Mutations in a minibinder against a Bacillaceae ATP-dependent DNA ligase

The starting design is a 75-residue, three-helix minibinder modelled against an ATP-dependent DNA ligase from Bacillaceae. Its first helix spans two helical patches on the target, its second lies against one of them, and its third crosses the other to reach nearby loops. The structures and binding effects described here are a model's plausible estimates, and none has been measured.

Target sequence: MFISPMLLQESTSPPEDYANVITELKLDGVRLIYSNVSGTPKLFTRHSLEVTHLFPEVTKVPLPKGIVLDGELISVNSQNKPDFPRLMERFRSDKVNTTIPIQYVAFDLLFYKGKQITQLPLIKRKTLLNEVIPTDTITVVTSQWVEGNSKTYFDVVKDYDLEGIIVKKPQSKYQAGKRSKDWLKIINYKYRMGKRSELVGKETGLLLYNQVGYKLQHMKFKTQKNREKLYEKYRQFLKNNIS

Starting design: MSEERRKVVEDTLLDFFEILENMGVSDELALKIVRRVIEGYFRARRENGEDSSSDLAKDVAMLYRFFKEALEEYL

This is the structural model for those sequences.
Amino acid sequence: MFISPMLLQESTSPPEDYANVITELKLDGVRLIYSNVSGTPKLFTRHSLEVTHLFPEVTKVPLPKGIVLDGELISVNSQNKPDFPRLMERFRSDKVNTTIPIQYVAFDLLFYKGKQITQLPLIKRKTLLNEVIPTDTITVVTSQWVEGNSKTYFDVVKDYDLEGIIVKKPQSKYQAGKRSKDWLKIINYKYRMGKRSELVGKETGLLLYNQVGYKLQHMKFKTQKNREKLYEKYRQFLKNNIS
Amino acid sequence: MSEERRKVVEDTLLDFFEILENMGVSDELALKIVRRVIEGYFRARRENGEDSSSDLAKDVAMLYRFFKEALEEYL
């Protein structure tokens, strides 16, 4: 069962710490819908592309039948921070690279015991989410959240060079496929502009970048024939669009 | 743009095409995604001065940022 994910509205600043909201960390990964309505787990992208076969670590986790989760797939680096390029490296070969660890971070529950619960308030859906995932595993975890404190939490996010926060109205219903002010993202602009050009810590970032570059080069050697076919397939597009 | 920078950009975009194919993305959608990345990258270069940085790692990081944005938009 696929439900079109609820989308975020961008805001330039967090609400005051006393505001009646839920505050979560914005995770730097890929949005996936997890469905186990039939008892056979499936994973879908935001636009309903089934990617179940790419994530056996997630589908192997025993979760209740009759649920649908909304979550973010991430890969954490050696500094325990979400790392989007590291996540992307998992898909570079014709085999799933299980040496690159992943986590599915569930932040919402859309079906419970085979019934759609998108009409329930967010805080109620969160209560049921903790019921169906009462204990985090290595691969499937629930998102941490706090009441209010959005301004303070955003300051911590900036201090740790994380992407941002998401602020949600606790009484909001899930608005499938719609961009809603009930879910606000506040982006750490320094992360967006600066973090992409520097890895985690100058020394650590340089080392990690070299290791990623080495792995990418190593993958290229293993798939050299496939790379040549890929280049020929897209040669004209690249010529036309890179000046 | 220098030949070295062009090669790094092309190699990174080919990595994105490979990732998209391995994810099962159609050729048509993959072209839309990568075009969106290219547009963002060159716009950012113009705004920041096209040859202001000698550090090609920044170009790769920028391409990955726009790739994530394109995935969120189309995938």

Each step mutates the parent, the best design so far. Residues belong to the binder unless assigned to the target.

1. What do p.Glu18Met and p.Leu75Glu do together? Prediction: The variant scores far below the parent. In the parent, Glu18 in helix 1 forms a salt bridge with target Arg92, while the terminal Leu75 makes backbone hydrogen bonds to target Thr45, Arg46 and His47. The variant cannot be placed reliably, so its contacts are unknown.

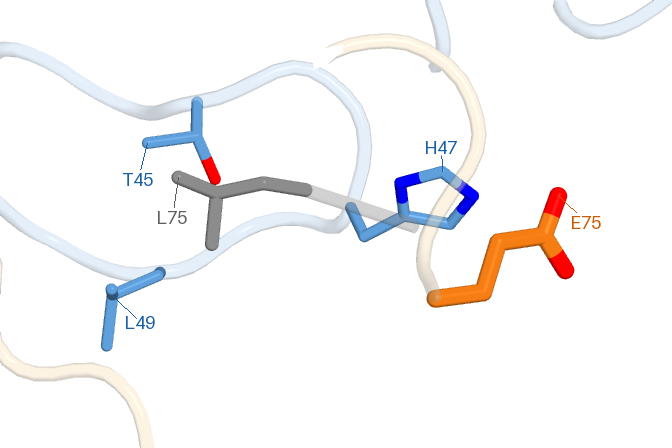
Mutation p.Leu75Glu is overlaid on the parent's pose near target Thr45 and His47, with the old side chain gray, the new orange and the target blue. In every panel, a dashed line is a polar contact in that particular model; the text counts only contacts that most of the models share.

2. How do p.Lys68Met and p.Glu72Lys in helix 3 fare? Prediction: They are predicted to weaken binding. Met68 still touches target Asp28 and Phe84 but loses lysine's salt bridges to target Asp28 and Glu163. Lys72 picks up the latter, yet approaches the target's positive Lys26, and the pose shifts. Poorer charge matching may be responsible.

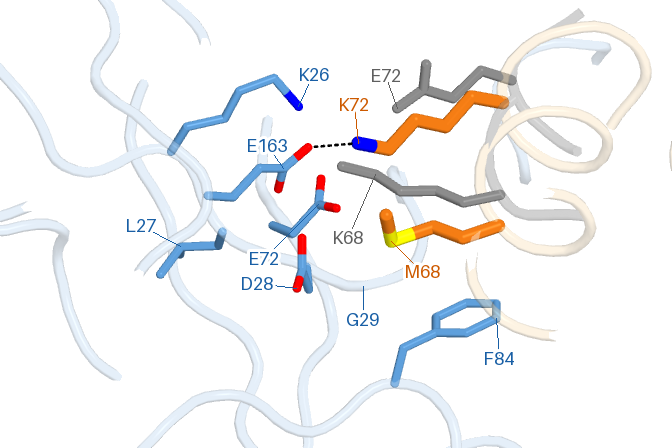
Mutations p.Lys68Met and p.Glu72Lys appear with target Lys26, Asp28, Phe84 and Glu163.

3. What follows from p.Ile38Val and p.Val60Tyr? Prediction: The variant scores level with the parent, which stays. In helix 2, the smaller Val38 preserves packing against target Phe237 and Asn241. In helix 3, Tyr60 reaches target Val212 and Lys215, whereas valine only grazes target Tyr209. The added contact brings no net gain.

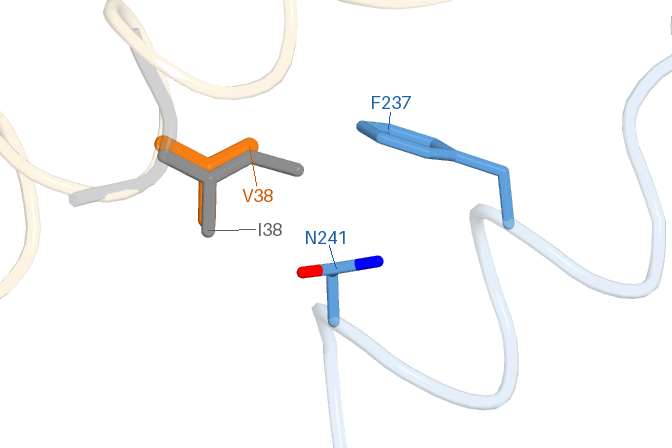
Mutation p.Ile38Val appears with target Phe237 and Asn241.

4. What does p.Tyr64Pro do in helix 3? Prediction: It is predicted to be damaging. Tyrosine rests against target Phe84, Pro85 and Met88, while proline scarcely reaches the first. Glu18 also loses its salt bridge to target Arg92. Proline lacks a backbone hydrogen-bond donor, so a disturbed helix may matter more than the missing ring.

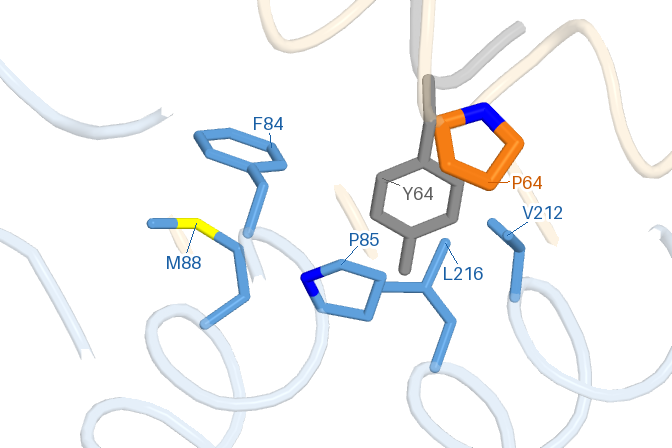
Mutation p.Tyr64Pro is shown with target Phe84, Pro85 and Met88.

5. How does p.Glu18Leu with p.Leu75Lys compare? Prediction: This is expected to be a much weaker binder. It removes the acid that pairs with target Arg92 and puts a charge where leucine meets target Thr45. No dependable pose emerges, so contacts cannot show which change matters.

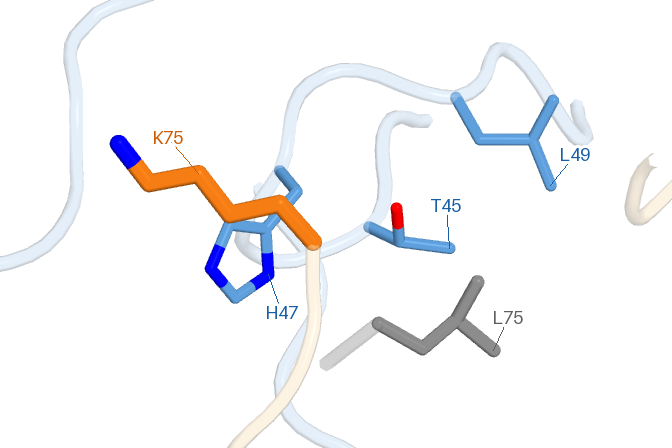
Mutation p.Leu75Lys is overlaid on the parent's pose near target Thr45, His47 and Leu49.

6. What happens with p.Lys58Ala and p.Leu75Phe? Prediction: The pair is predicted to be tolerated, without displacing the parent. Ala58 in helix 3 gives up contact with target Ser197. Phe75 retains packing and a backbone hydrogen bond at target Thr45 and also reaches target Val30, suggesting that another hydrophobic residue can serve at the terminus.

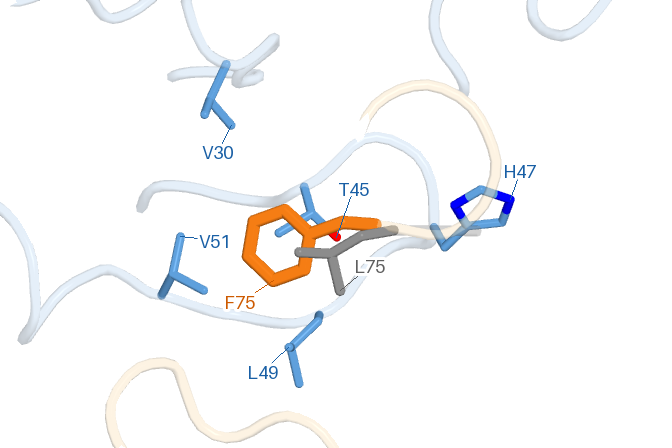
Mutation p.Leu75Phe appears with target Val30, Thr45 and His47.

7. Where do p.Glu18Tyr and p.Leu75Ser leave the design? Prediction: It scores below the parent. Tyr18 still lies against target Arg92 and Leu230, trading the salt bridge for a hydrogen bond to that arginine's backbone. Ser75 only brushes target Arg46 and His47, and the pose shifts. A loosened terminal anchor is one plausible cause.

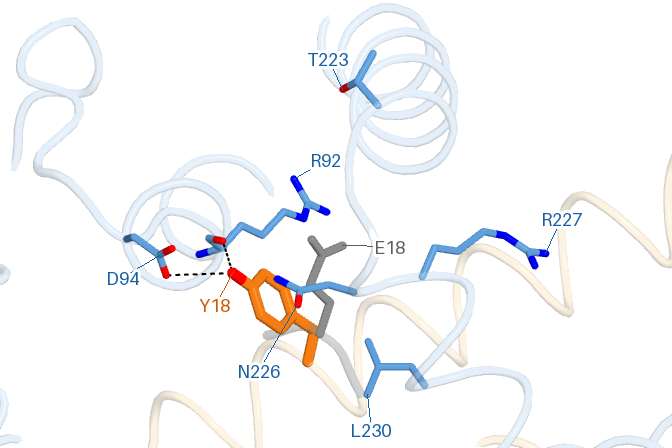
Mutation p.Glu18Tyr is shown with target Arg92 and Leu230.

8. What is the effect of p.Glu18Leu with p.Tyr64Ala? Prediction: Binding is predicted to stay about the same, and the parent remains. Leu18 keeps contact with target Leu230 but not Arg92, and Ala64 has no lasting partner. Neither original side chain seems essential. This points toward Lys75 as the problem in step 5, and proline itself in step 4.

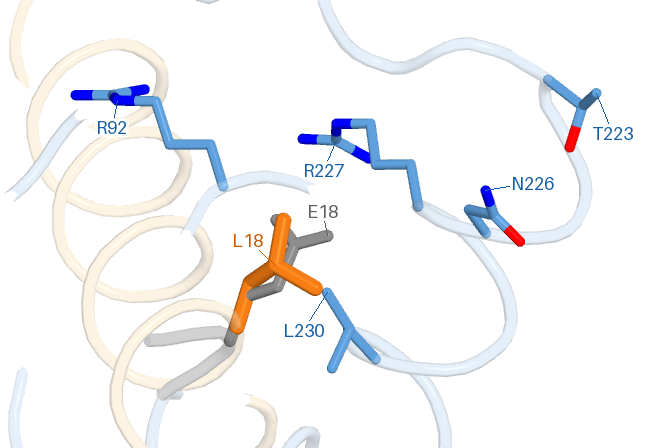
Mutation p.Glu18Leu appears with target Arg92 and Leu230.

9. How do p.Leu71Ile and p.Glu72Asp in helix 3 fare? Prediction: They are predicted to strengthen binding, and both are carried forward. Ile71 touches target Phe84 and Met88 more lightly than leucine does. Asp72 keeps the backbone hydrogen bond to target Arg46 but approaches the target's own Glu72. These local contacts do not explain the gain, though new salt bridges from Asp15 to target Lys215 and Lys222 may contribute.

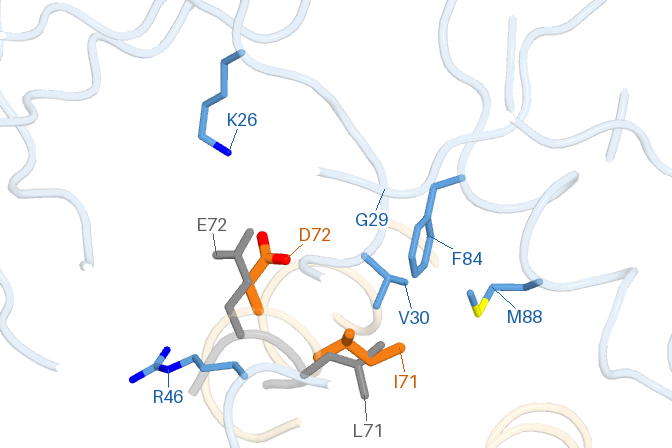
Mutations p.Leu71Ile and p.Glu72Asp appear with target Arg46, Phe84 and Met88.

10. What do p.Leu13Phe and p.Glu69Arg change? Prediction: The variant scores on a par with the parent and is set aside. Phe13 in helix 1 covers target Leu238 and Ile242, as leucine does. Arg69 in helix 3 meets target Arg192 more fully than glutamate does, but their like charges may offset that packing.

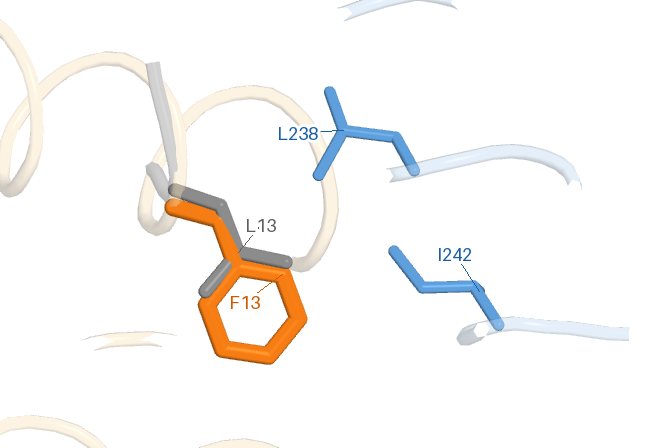
Mutation p.Leu13Phe is shown with target Leu238 and Ile242.

11. What follows from p.Asp72Trp and p.Glu73Tyr, late in helix 3? Prediction: The variant is expected to be a weaker binder. Trp72 keeps the backbone hydrogen bond to target Arg46 and adds packing there, but Tyr73 loses the one to target His47. Phe67 also leaves target Phe84. Two bulky rings may seat this helix less well.

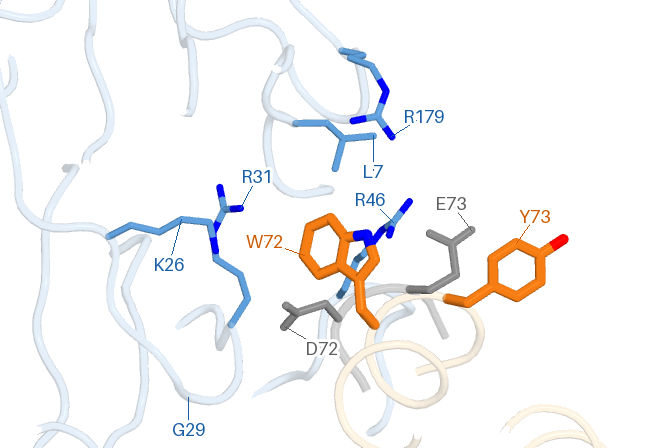
Mutations p.Asp72Trp and p.Glu73Tyr appear with target Lys26, Arg31 and Arg46.

12. How does p.Ile19Ser with p.Val25Leu compare? Prediction: It scores below the parent. Ile19 in helix 1 nestles against target Met88, Phe91 and Arg92, whereas serine offers only a hydrogen bond to the methionine's backbone. Leu25, in a loop, makes fuller contact with target Leu49. Lost hydrophobic packing at position 19 probably outweighs that addition.

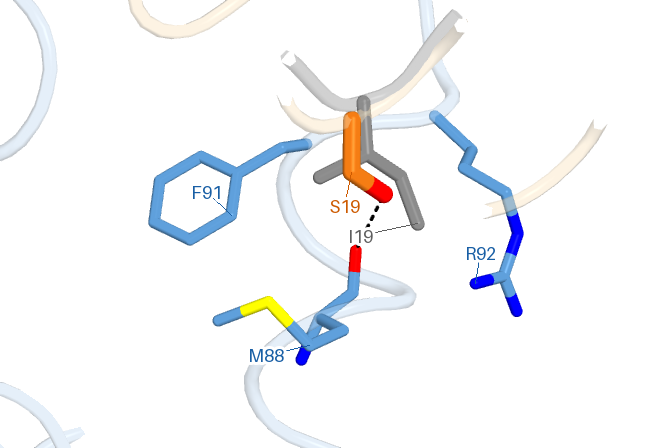
Mutation p.Ile19Ser is shown with target Met88, Phe91 and Arg92.

13. What happens with p.Thr12Gly in helix 1 and p.Asn48Leu in helix 2? Prediction: The pair is predicted to be advantageous and joins the parent. Gly12 loses threonine's faint contact with target Lys215, and position 48 has no steady partner before or after. Tyr64 gains packing against target Leu216, while Asp15 loses its bridges to target Lys215 and Lys222. The contacts offer no clear explanation.

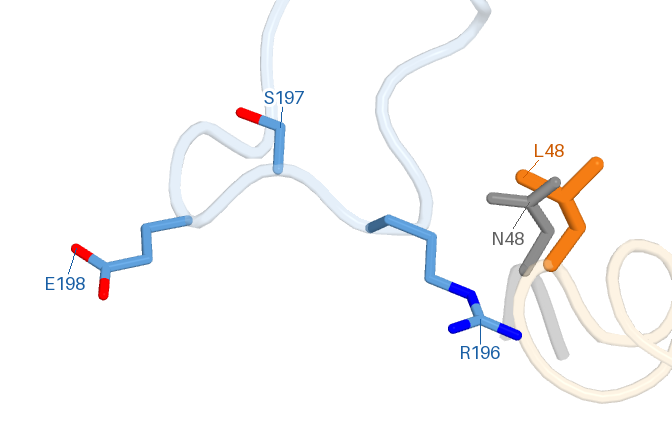
Mutation p.Asn48Leu appears with target Arg196, Ser197 and Glu198.

14. What does p.Asp15Val do in helix 1? Prediction: The variant scores above the parent and replaces it. Aspartate forms salt bridges with target Arg92 and Arg227. Valine gives these up, still leans on target Arg92, and adds target Met219 and Phe221. Covering these nonpolar side chains appears to be worth more here than pairing charges.

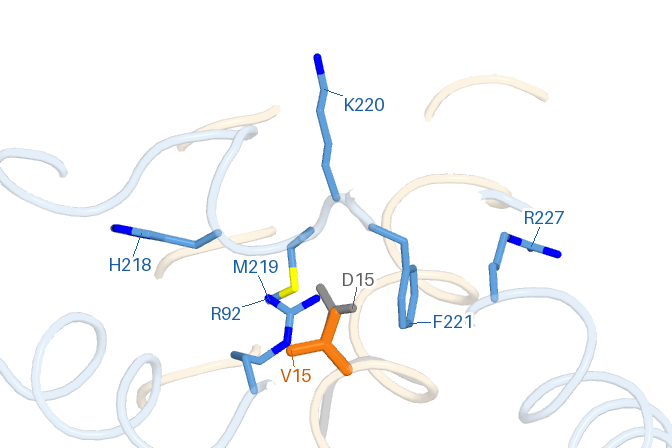
Mutation p.Asp15Val is shown with target Arg92, Met219, Phe221 and Arg227.

15. Where do p.Arg43Tyr and p.Ala57Pro leave the design? Prediction: It scores about the same, so neither is kept. Tyr43 in helix 2 gains contact with target Arg196, while Pro57, like alanine, just skims target Tyr214. Proline may be easier to accommodate here, near the start of helix 3, than at position 64.

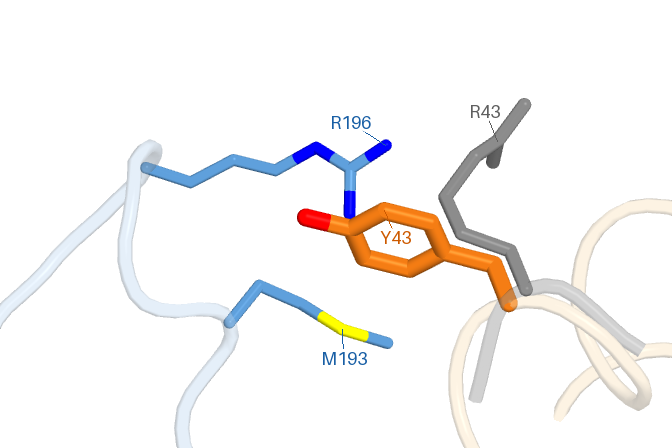
Mutation p.Arg43Tyr appears with target Met193 and Arg196.

16. What is the effect of p.Asp55Ser? Prediction: It is predicted to be neutral, and the parent stays. Neither residue at this loop position engages the target steadily, which may explain the result, although Arg6 loses a hydrogen bond to the backbone of target Ser243.

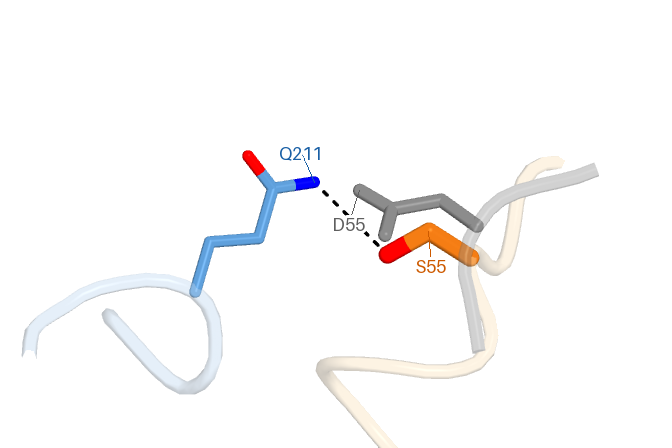
Mutation p.Asp55Ser is shown with target Gln211.

17. How do p.Met23Phe and p.Leu31Glu fare? Prediction: They are predicted to be tolerated but are not carried forward. Phe23 in helix 1 adds target Val51 to methionine's contacts with target Leu54 and Phe91. Glu31 in helix 2 keeps target Phe237 but loses target Tyr234. The changes may cancel, or each may matter little.

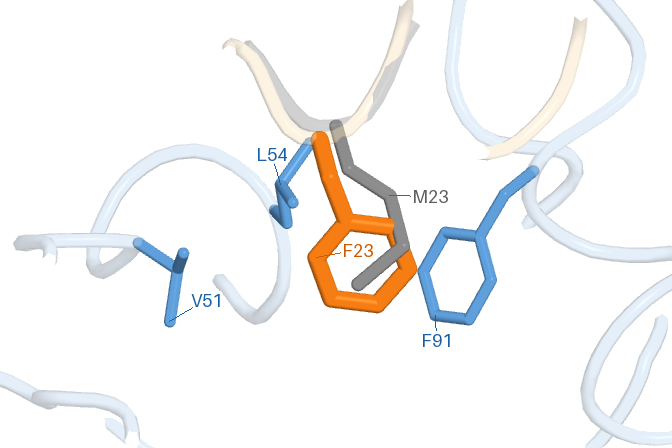
Mutation p.Met23Phe appears with target Val51, Leu54 and Phe91.

The best design overall comes from step 14 and carries p.Thr12Gly, p.Asp15Val, p.Asn48Leu, p.Leu71Ile and p.Glu72Asp. It scores far above the starting design, and its interface is predicted with confidence.

Final design: MSEERRKVVEDGLLVFFEILENMGVSDELALKIVRRVIEGYFRARRELGEDSSSDLAKDVAMLYRFFKEAIDEYL

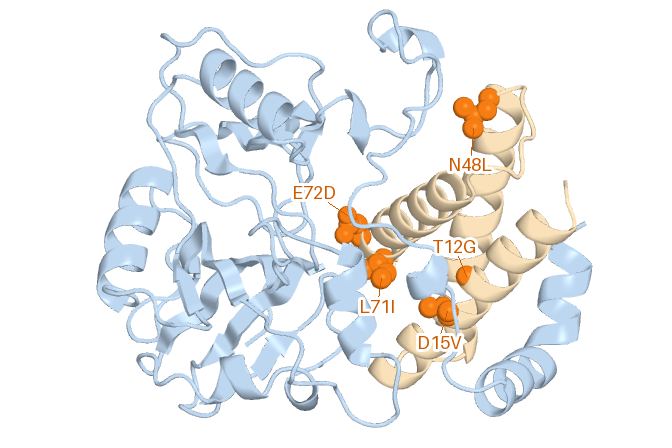
The final complex shows the target in pale blue and the binder in pale orange, with side chains that differ from the start as orange spheres.

For this target, the predictions favor a broad hydrophobic face edged with polar contacts. On helix 1, Leu13 and Leu14 cover target Leu238, while Ile19 and Met23 meet target Phe91. Phe17 joins Leu31, Val34 and Ile38 of helix 2 around target Phe237. Valine is favored over aspartate at position 15, beside target Met219 and Phe221, the only gain traced to a single mutation.

On helix 3, Tyr64 and Phe67 cover target Phe84 and Met88, and the basic Arg65 and Lys68 sit by target Asp28. The predictions favor Ile71 together with Asp72, and a hydrophobic leucine or phenylalanine at position 75, where the backbone bonds to the target's loop at Thr45.

Positions 13, 18, 38 and 64 allow some substitution. The predictions argue against proline at 64 and, less directly because these mutations come in pairs, against serine at 19, methionine at 68 with lysine at 72, bulky aromatics at both 72 and 73, and charged or small polar residues at 75.